Mutating a nanobody against a YlxR family protein

The surface that this nanobody covers on its target, a YlxR family protein from a Deltaproteobacteria bacterium, is built mostly from helices, with some loop and a little strand. It mixes small aliphatic side chains and a tryptophan with charged glutamates and arginines. All structures and binding effects here are model predictions, so experiments might show something different.

Target sequence: MSVHEPVRTCVGCGARSPQRALVRFVAGPAGLRVDGRRRAPGRGGYLHASPECWRAFARRRGPVRSLRVSPAPAERAALVAALAAAEAERGEG

Starting nanobody sequence: QLQLVESGGGLVQAGGSMRLSCAASRNISNYFMGWHRQAPGKQRELVAKIFDDITYYADSVKGRFTISRDNTKNTVYLQMNSLKVEDTAVYYCAARRTWFEPDYWGQGTQVTVSS

Here is the predicted structure of the unmutated complex.
Amino acid sequence: MSVHEPVRTCVGCGARSPQRALVRFVAGPAGLRVDGRRRAPGRGGYLHASPECWRAFARRRGPVRSLRVSPAPAERAALVAALAAAEAERGEG
Amino acid sequence: QLQLVESGGGLVQAGGSMRLSCAASRNISNYFMGWHRQAPGKQRELVAKIFDDITYYADSVKGRFTISRDNTKNTVYLQMNSLKVEDTAVYYCAARRTWFEPDYWGQGTQVTVSS
């Protein structure tokens, strides 16, 4: 096992992936927010940066175990909207 | 290998409307889809993106342009209203499988807005 690259579970599809293949998000006072530089302290959630995993996350209900919170449907939708905005900023590839 | 073909460009007077289409060679439901444009002498810029029913627009086009998609036809649209001379550009359709991968690009379609 490589100790240089953590393996995390995607909260959309449930598969494990190296952290570099995932987008981190955190729970904050105003709800869930993207942590694109992976600098925010505390527990993180992780998602594959792909349409199907964002769709799956938006549709899930119940707790996000890594964050120990149960986001409301609106909070899930807001995170996906924030991810879409961040993806747009990367669109000049 | 995803192929994208834009259509619907041409000459239009300022204040007019135009609808661009982007036909994809395969199912696009699991792609991030978008429109970009490049004016003469400028860098290519993002115009709009769509993911399911979530849309994003550059500030310069908000309220005037609308992106939409029809997954059953593998087609993305850009409805452009209240066109300005500064909207003159080559418009490109783009698709991305994941944000860690490069975009697939169409060949582009010219839009020319005359005053």

Residues are numbered sequentially along each chain, not by an antibody scheme. The binder's three variable loops, CDR1, CDR2 and CDR3, all reach the target, mainly from Ala49 to Arg55 and from Val80 to Arg90. CDR3 also covers target Ala21 to Val23, while the framework meets target Ala88 and Glu92. Each mutant is made from the running best, initially the starting design, and compared with it.

The I54G mutant, set against the running best, is predicted to be a weaker binder. Binder Ile54, in CDR2, only grazes target Val80, Ala81 and Ala84, and the mutant has no reliable modelled pose. Glycine removes the side chain and frees the backbone, so the cost may lie in lost hydrophobic cover or a looser loop. Ile54 stays.

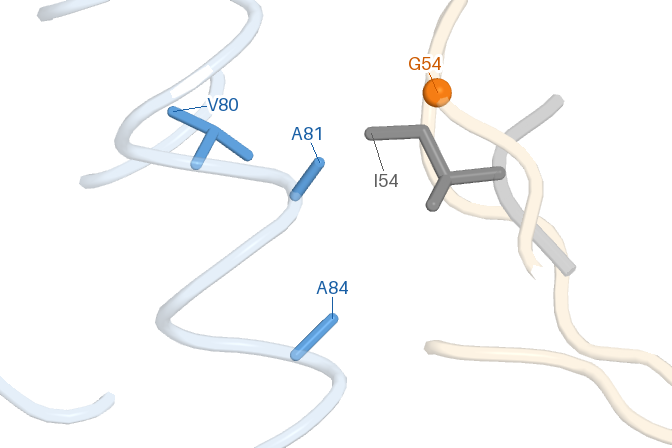
I54G beside target Val80, Ala81 and Ala84, with the old side chain in gray, the new residue in orange and the target's residues in blue. These views use one predicted model apiece and draw its polar contacts as dashes; the discussion ignores those that don't recur across predictions.

If R97H goes ahead, the running best is expected to remain the better binder. Arg97 in CDR3 forms a salt bridge with target Glu52, whereas histidine is shorter and mostly uncharged. The mutant cannot be placed on the target with confidence, so it is unclear whether that difference is the cause. The mutation is dropped.

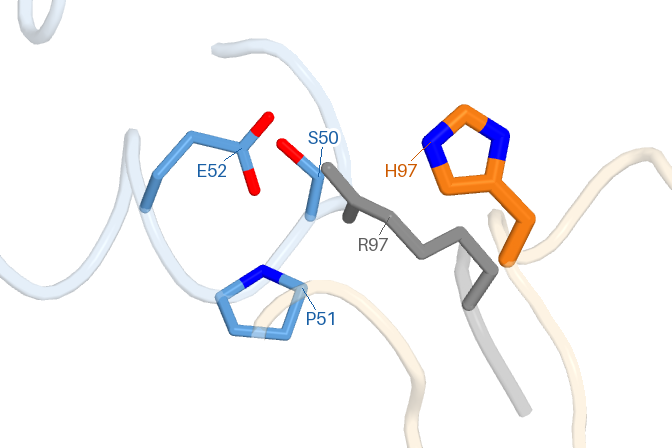
R97H with target Ser50, Pro51 and Glu52.

From what the model says, K49R likely diminishes binding. Binder Lys49, in CDR2, lies against target Glu87 and Ala88, forming a salt bridge with the glutamate and a hydrogen bond to its backbone. Arginine keeps the charge but yields no dependable pose, which suggests that its longer, broader side chain fits this spot poorly. Lys49 is kept.

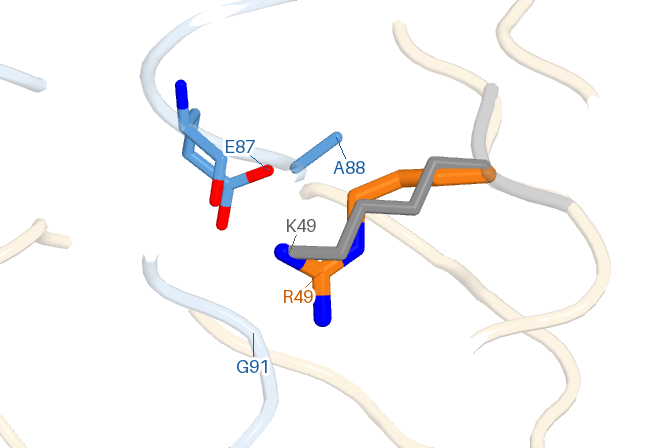
K49R laid onto the earlier design's pose, near target Glu87, Ala88 and Gly91.

For the W99Q mutant, computed binding is weaker than that of the running best. Trp99 in CDR3 nestles among target Val23, Ala49, Trp54, Leu83, Ala86, Glu87 and Arg90, and its backbone hydrogen-bonds to that of Ala49. The mutant's placement is uncertain, but a smaller, polar glutamine probably cannot cover this largely nonpolar site as the indole ring does. The tryptophan remains.

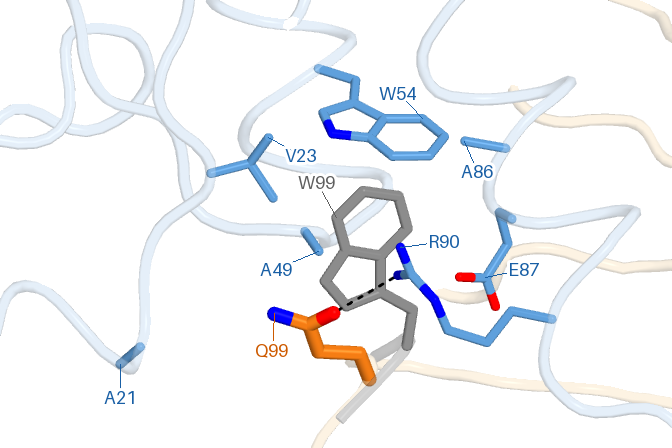
W99Q among target Val23, Ala49, Trp54, Glu87 and Arg90.

The F51Q mutant's predicted affinity for the target decreases. Binder Phe51, in CDR2, rests on target Pro51, Trp54, Arg55 and Val80. Proline, tryptophan and valine are natural partners for an aromatic ring, and a flexible amide presumably suits them less well. No trustworthy pose emerges for the mutant, and it is set aside.

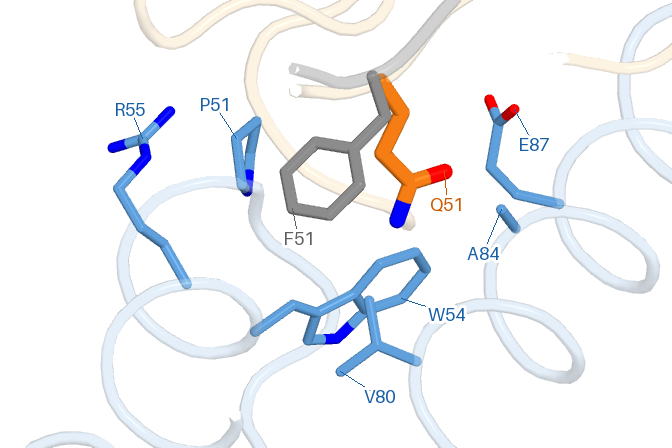
F51Q overlaid on the earlier pose, with target Pro51, Trp54, Arg55 and Val80.

With F32T applied, binding is expected to be reduced. Phe32 in CDR1 spans target Ala49, Ser50, Pro51, Trp54 and Glu87, touching both main stretches of the site. Threonine is probably too short to bridge them, although the modelled complex is too uncertain to show this. Phe32 stays.

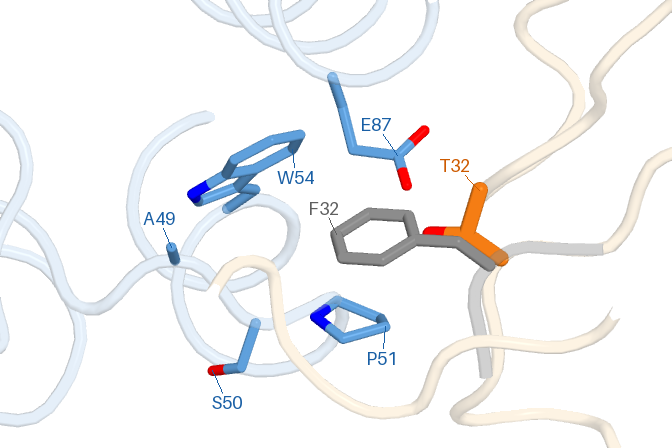
F32T overlaid on the earlier pose, with target Ala49, Ser50, Pro51, Trp54 and Glu87.

Set against the running best, the K49L mutant is a weaker binder in the model. Leucine offers a hydrocarbon surface but cannot reproduce the lysine's salt bridge or hydrogen bond with target Glu87, and its own contacts are unresolved. Taken with K49R, this suggests that the position needs both the charge and the slender shape of lysine. The starting design is still the running best.

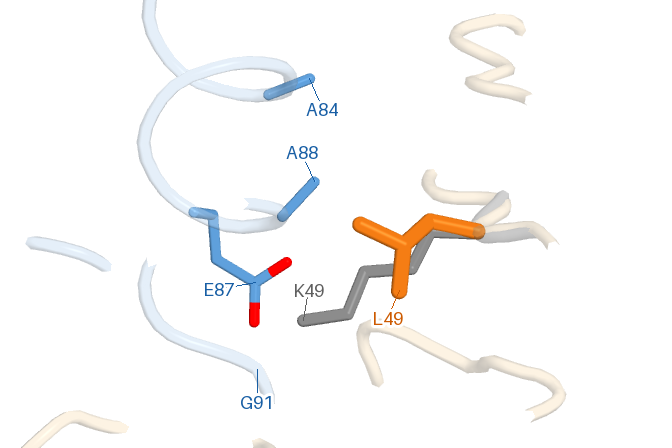
K49L laid onto the earlier pose, near target Ala84, Glu87 and Ala88.

If T98N goes ahead, the running best is predicted to be outperformed by a wide margin. Thr98 in CDR3 only brushes target Ala49 and Ser50, whereas Asn98 settles against Ala49. Elsewhere, binder Lys49 loses its packing against target Glu87 and its hydrogen bond to that backbone. These shifts hardly explain so large a gain; one possibility is that asparagine, lacking threonine's branch next to the backbone, lets CDR3 adopt a more suitable shape. T98N is carried forward.

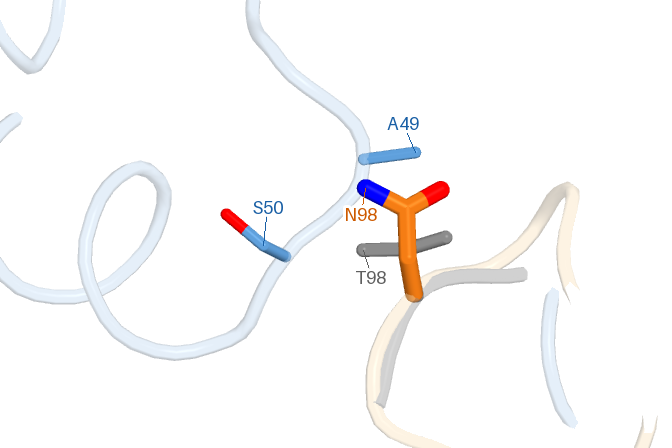
T98N beside target Ala49 and Ser50.

According to the model, F100W likely diminishes binding sharply. In the running best, binder Phe100 lies over a hydrophobic patch of target Ala21, Leu22, Val23 and Ala49. Tryptophan is also aromatic, but its larger ring system may not fit there. The mutant has no convincing pose, and Phe100 is retained.

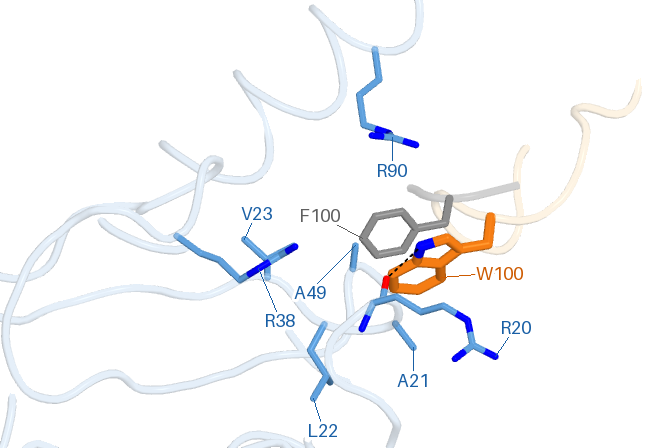
F100W with target Ala21, Leu22, Val23, Ala49 and nearby arginines.

For the W99L mutant, predicted binding is far weaker than that of the running best. Binder Trp99 still has its broad set of contacts, now joined by a hydrogen bond from its backbone to target Arg90. Leucine keeps the position nonpolar, yet the complex becomes uncertain, so hydrophobicity alone seems insufficient. The mutation is discarded.

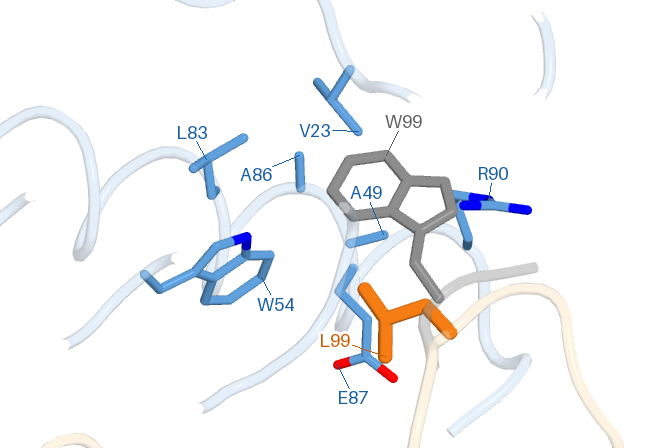
W99L among target Val23, Ala49, Trp54, Leu83 and Arg90.

The W99F mutant's computed affinity decreases steeply. Phenylalanine preserves a flat aromatic face, but its single ring probably cannot reach from target Val23 and Ala49 across to Leu83 and Ala86 as tryptophan does. With no reliable pose for the mutant, this remains an inference. Trp99 stays.

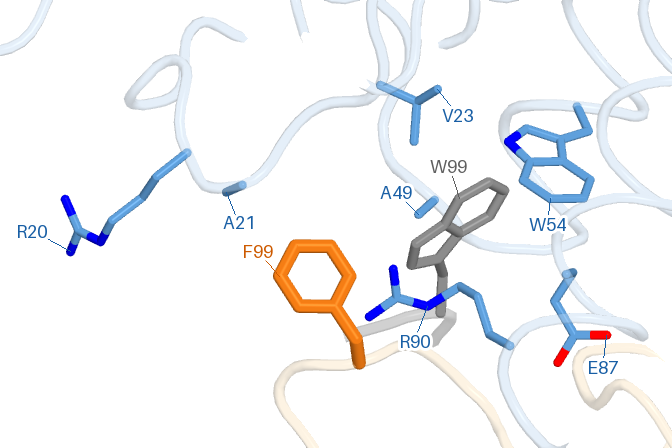
W99F laid onto the earlier pose, with target Val23, Ala49, Trp54, Glu87 and Arg90.

With S29I applied, binding is predicted to be enhanced. Ser29 in CDR1 hydrogen-bonds to target Arg55 through its backbone, and Ile29 does the same. The new contacts appear elsewhere: binder Lys49 regains its packing against target Glu87, and binder Tyr56 now meets target Ala85. The effect may therefore be indirect, perhaps through a firmer CDR1 that adjusts how the nanobody sits. S29I joins T98N in the running best.

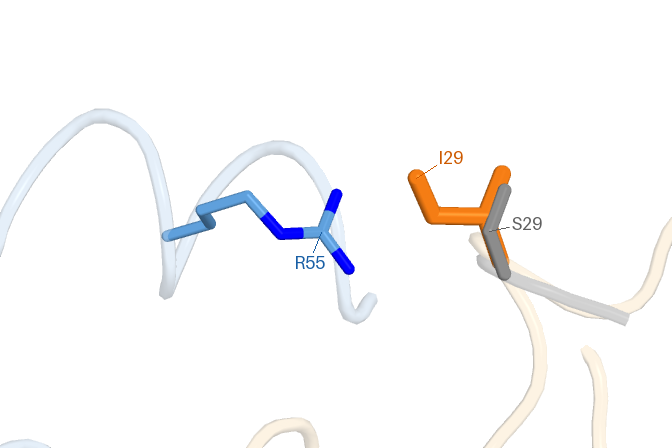
S29I beside target Arg55.

The W99I mutant, compared with the running best, is modelled as a much weaker binder. Compact, branched isoleucine is unlikely to replace the indole's wide contact with target Val23, Trp54, Leu83 and their neighbours, and the mutant finds no clear placement. Like glutamine, leucine and phenylalanine, it is smaller than tryptophan, which points to size and shape as the requirement. Trp99 is kept.

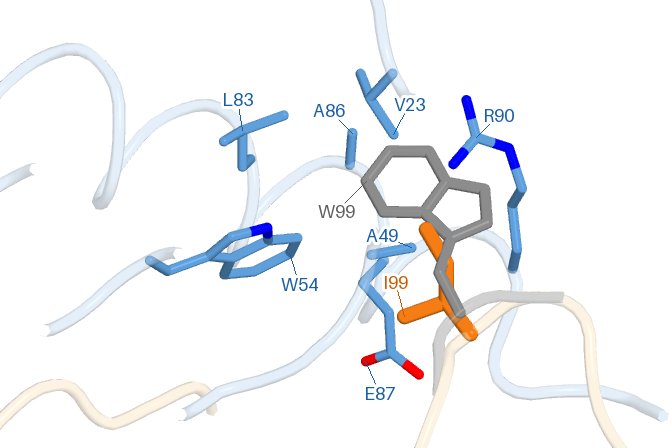
W99I among target Val23, Ala49, Trp54, Leu83 and Ala86.

If R97H goes ahead on this newer background, the running best is expected to be roughly matched. The salt bridge from binder Arg97 to target Glu52 becomes a hydrogen bond from His97, and binder Tyr56 loses its contact with target Ala85. The same mutation is unfavorable in the starting design, so its effect depends on context; T98N and S29I may steady the interface enough for a hydrogen bond to serve. With no gain, Arg97 stays.

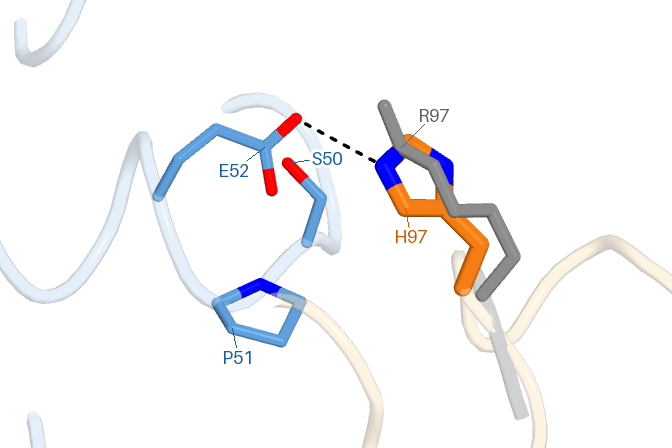
R97H next to target Ser50, Pro51 and Glu52.

From what the model says, N98T likely diminishes binding greatly. This reversion removes the binder asparagine that rests against target Ala49, and the pose is no longer well defined. It supports the earlier result at this position and shows that Ile29 does not make up for losing Asn98, which is retained.

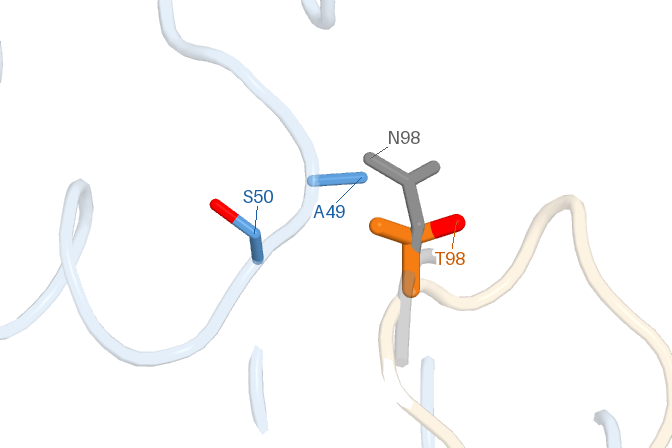
N98T beside target Ala49 and Ser50.

For the Y56I mutant, predicted binding is stronger than that of the running best. Tyr56 in CDR2 lies against target Ala85 and Ala88, and Ile56 keeps the same partners, while binder Lys49 again loses its packing against target Glu87. The contacts alone do not explain the gain, though a compact aliphatic side chain may suit this alanine-rich helix face better than a long phenol. Y56I is carried forward.

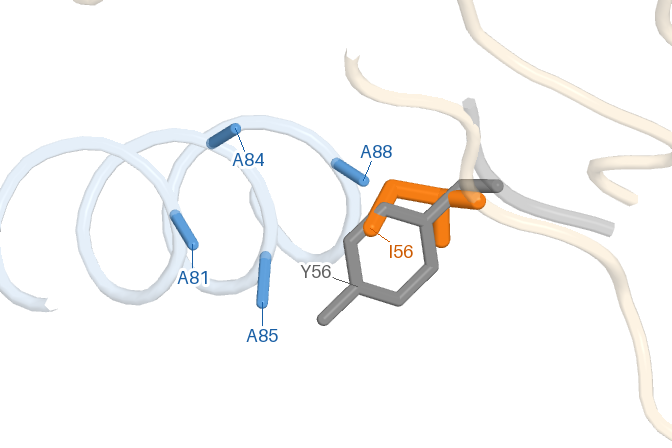
Y56I with target Ala81, Ala84, Ala85 and Ala88.

The R96K mutant's modelled affinity falls sharply. Arg96 in CDR3 forms a salt bridge with target Glu87 and a hydrogen bond to its backbone. Lys96 touches that glutamate but makes neither interaction. Arginine's forked guanidinium group can apparently engage side chain and backbone together in a way that lysine's amine cannot, despite the equal charge. Arg96 remains.

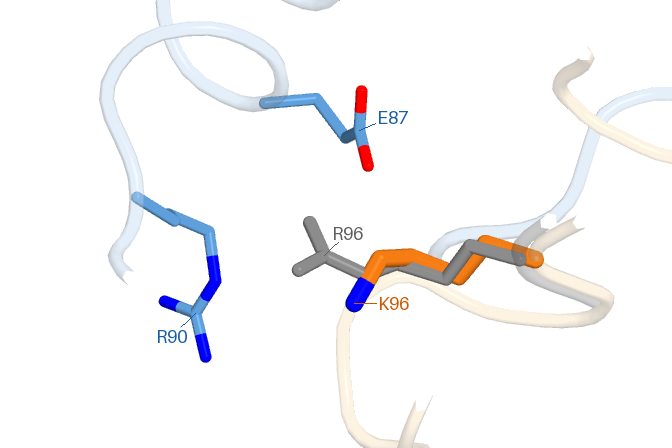
R96K near target Glu87 and Arg90.

With F51D applied, binding is expected to be greatly reduced. Binder Phe51 at this stage covers target Pro51, Trp54 and Val80. Aspartate removes the ring and would put a charge against nonpolar surface, though the mutant's pose is unreliable. Together with F51Q, this suggests that the patch disfavors small polar partners. The mutation is not kept.

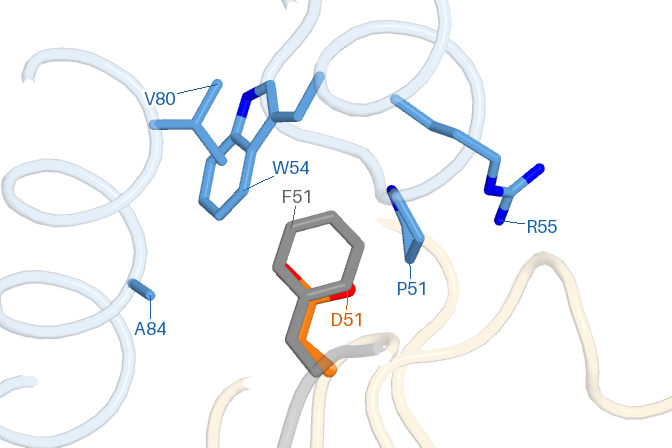
F51D with target Pro51, Trp54, Arg55 and Val80.

The best design overall carries S29I, Y56I and T98N. Its interface is modelled with confidence, and it is predicted to bind far better than the starting design.

Final sequence: QLQLVESGGGLVQAGGSMRLSCAASRNIINYFMGWHRQAPGKQRELVAKIFDDITIYADSVKGRFTISRDNTKNTVYLQMNSLKVEDTAVYYCAARRNWFEPDYWGQGTQVTVSS

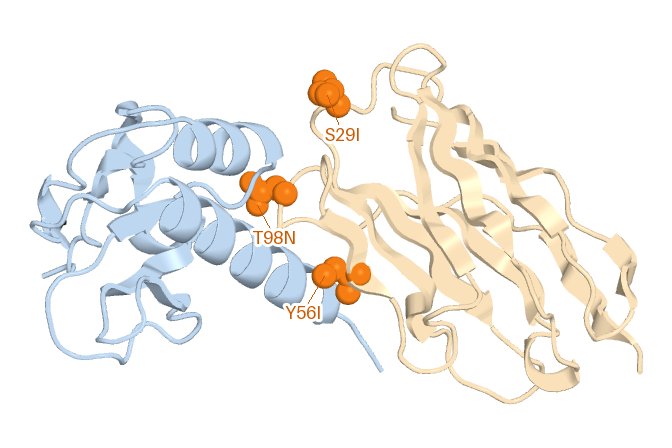
The whole final complex, with the target in pale blue, the binder in pale orange and the side chains changed by S29I, Y56I and T98N as orange spheres.

Against this target, the predictions favor an interface carried by closely fitted aromatic side chains. Binder Phe32, Phe51 and Trp99 gather around target Trp54, and binder Phe100 covers the patch around target Leu22. Smaller or polar replacements at the first three positions are best avoided, as is the bulkier tryptophan at position 100. Target Glu87 is best met by lysine at binder position 49 and arginine at 96, and preserving the charge alone is not enough at either. Binder position 97, facing target Glu52, is safest as arginine, with histidine tolerated only in an improved background.

Around that core, the predictions favor asparagine over threonine at binder position 98 most strongly, then isoleucine at 29 and 56, and they disfavor trimming binder Ile54 to glycine. The computed gains come from keeping the aromatic and charged anchors intact while adjusting the more lightly engaged residues beside them.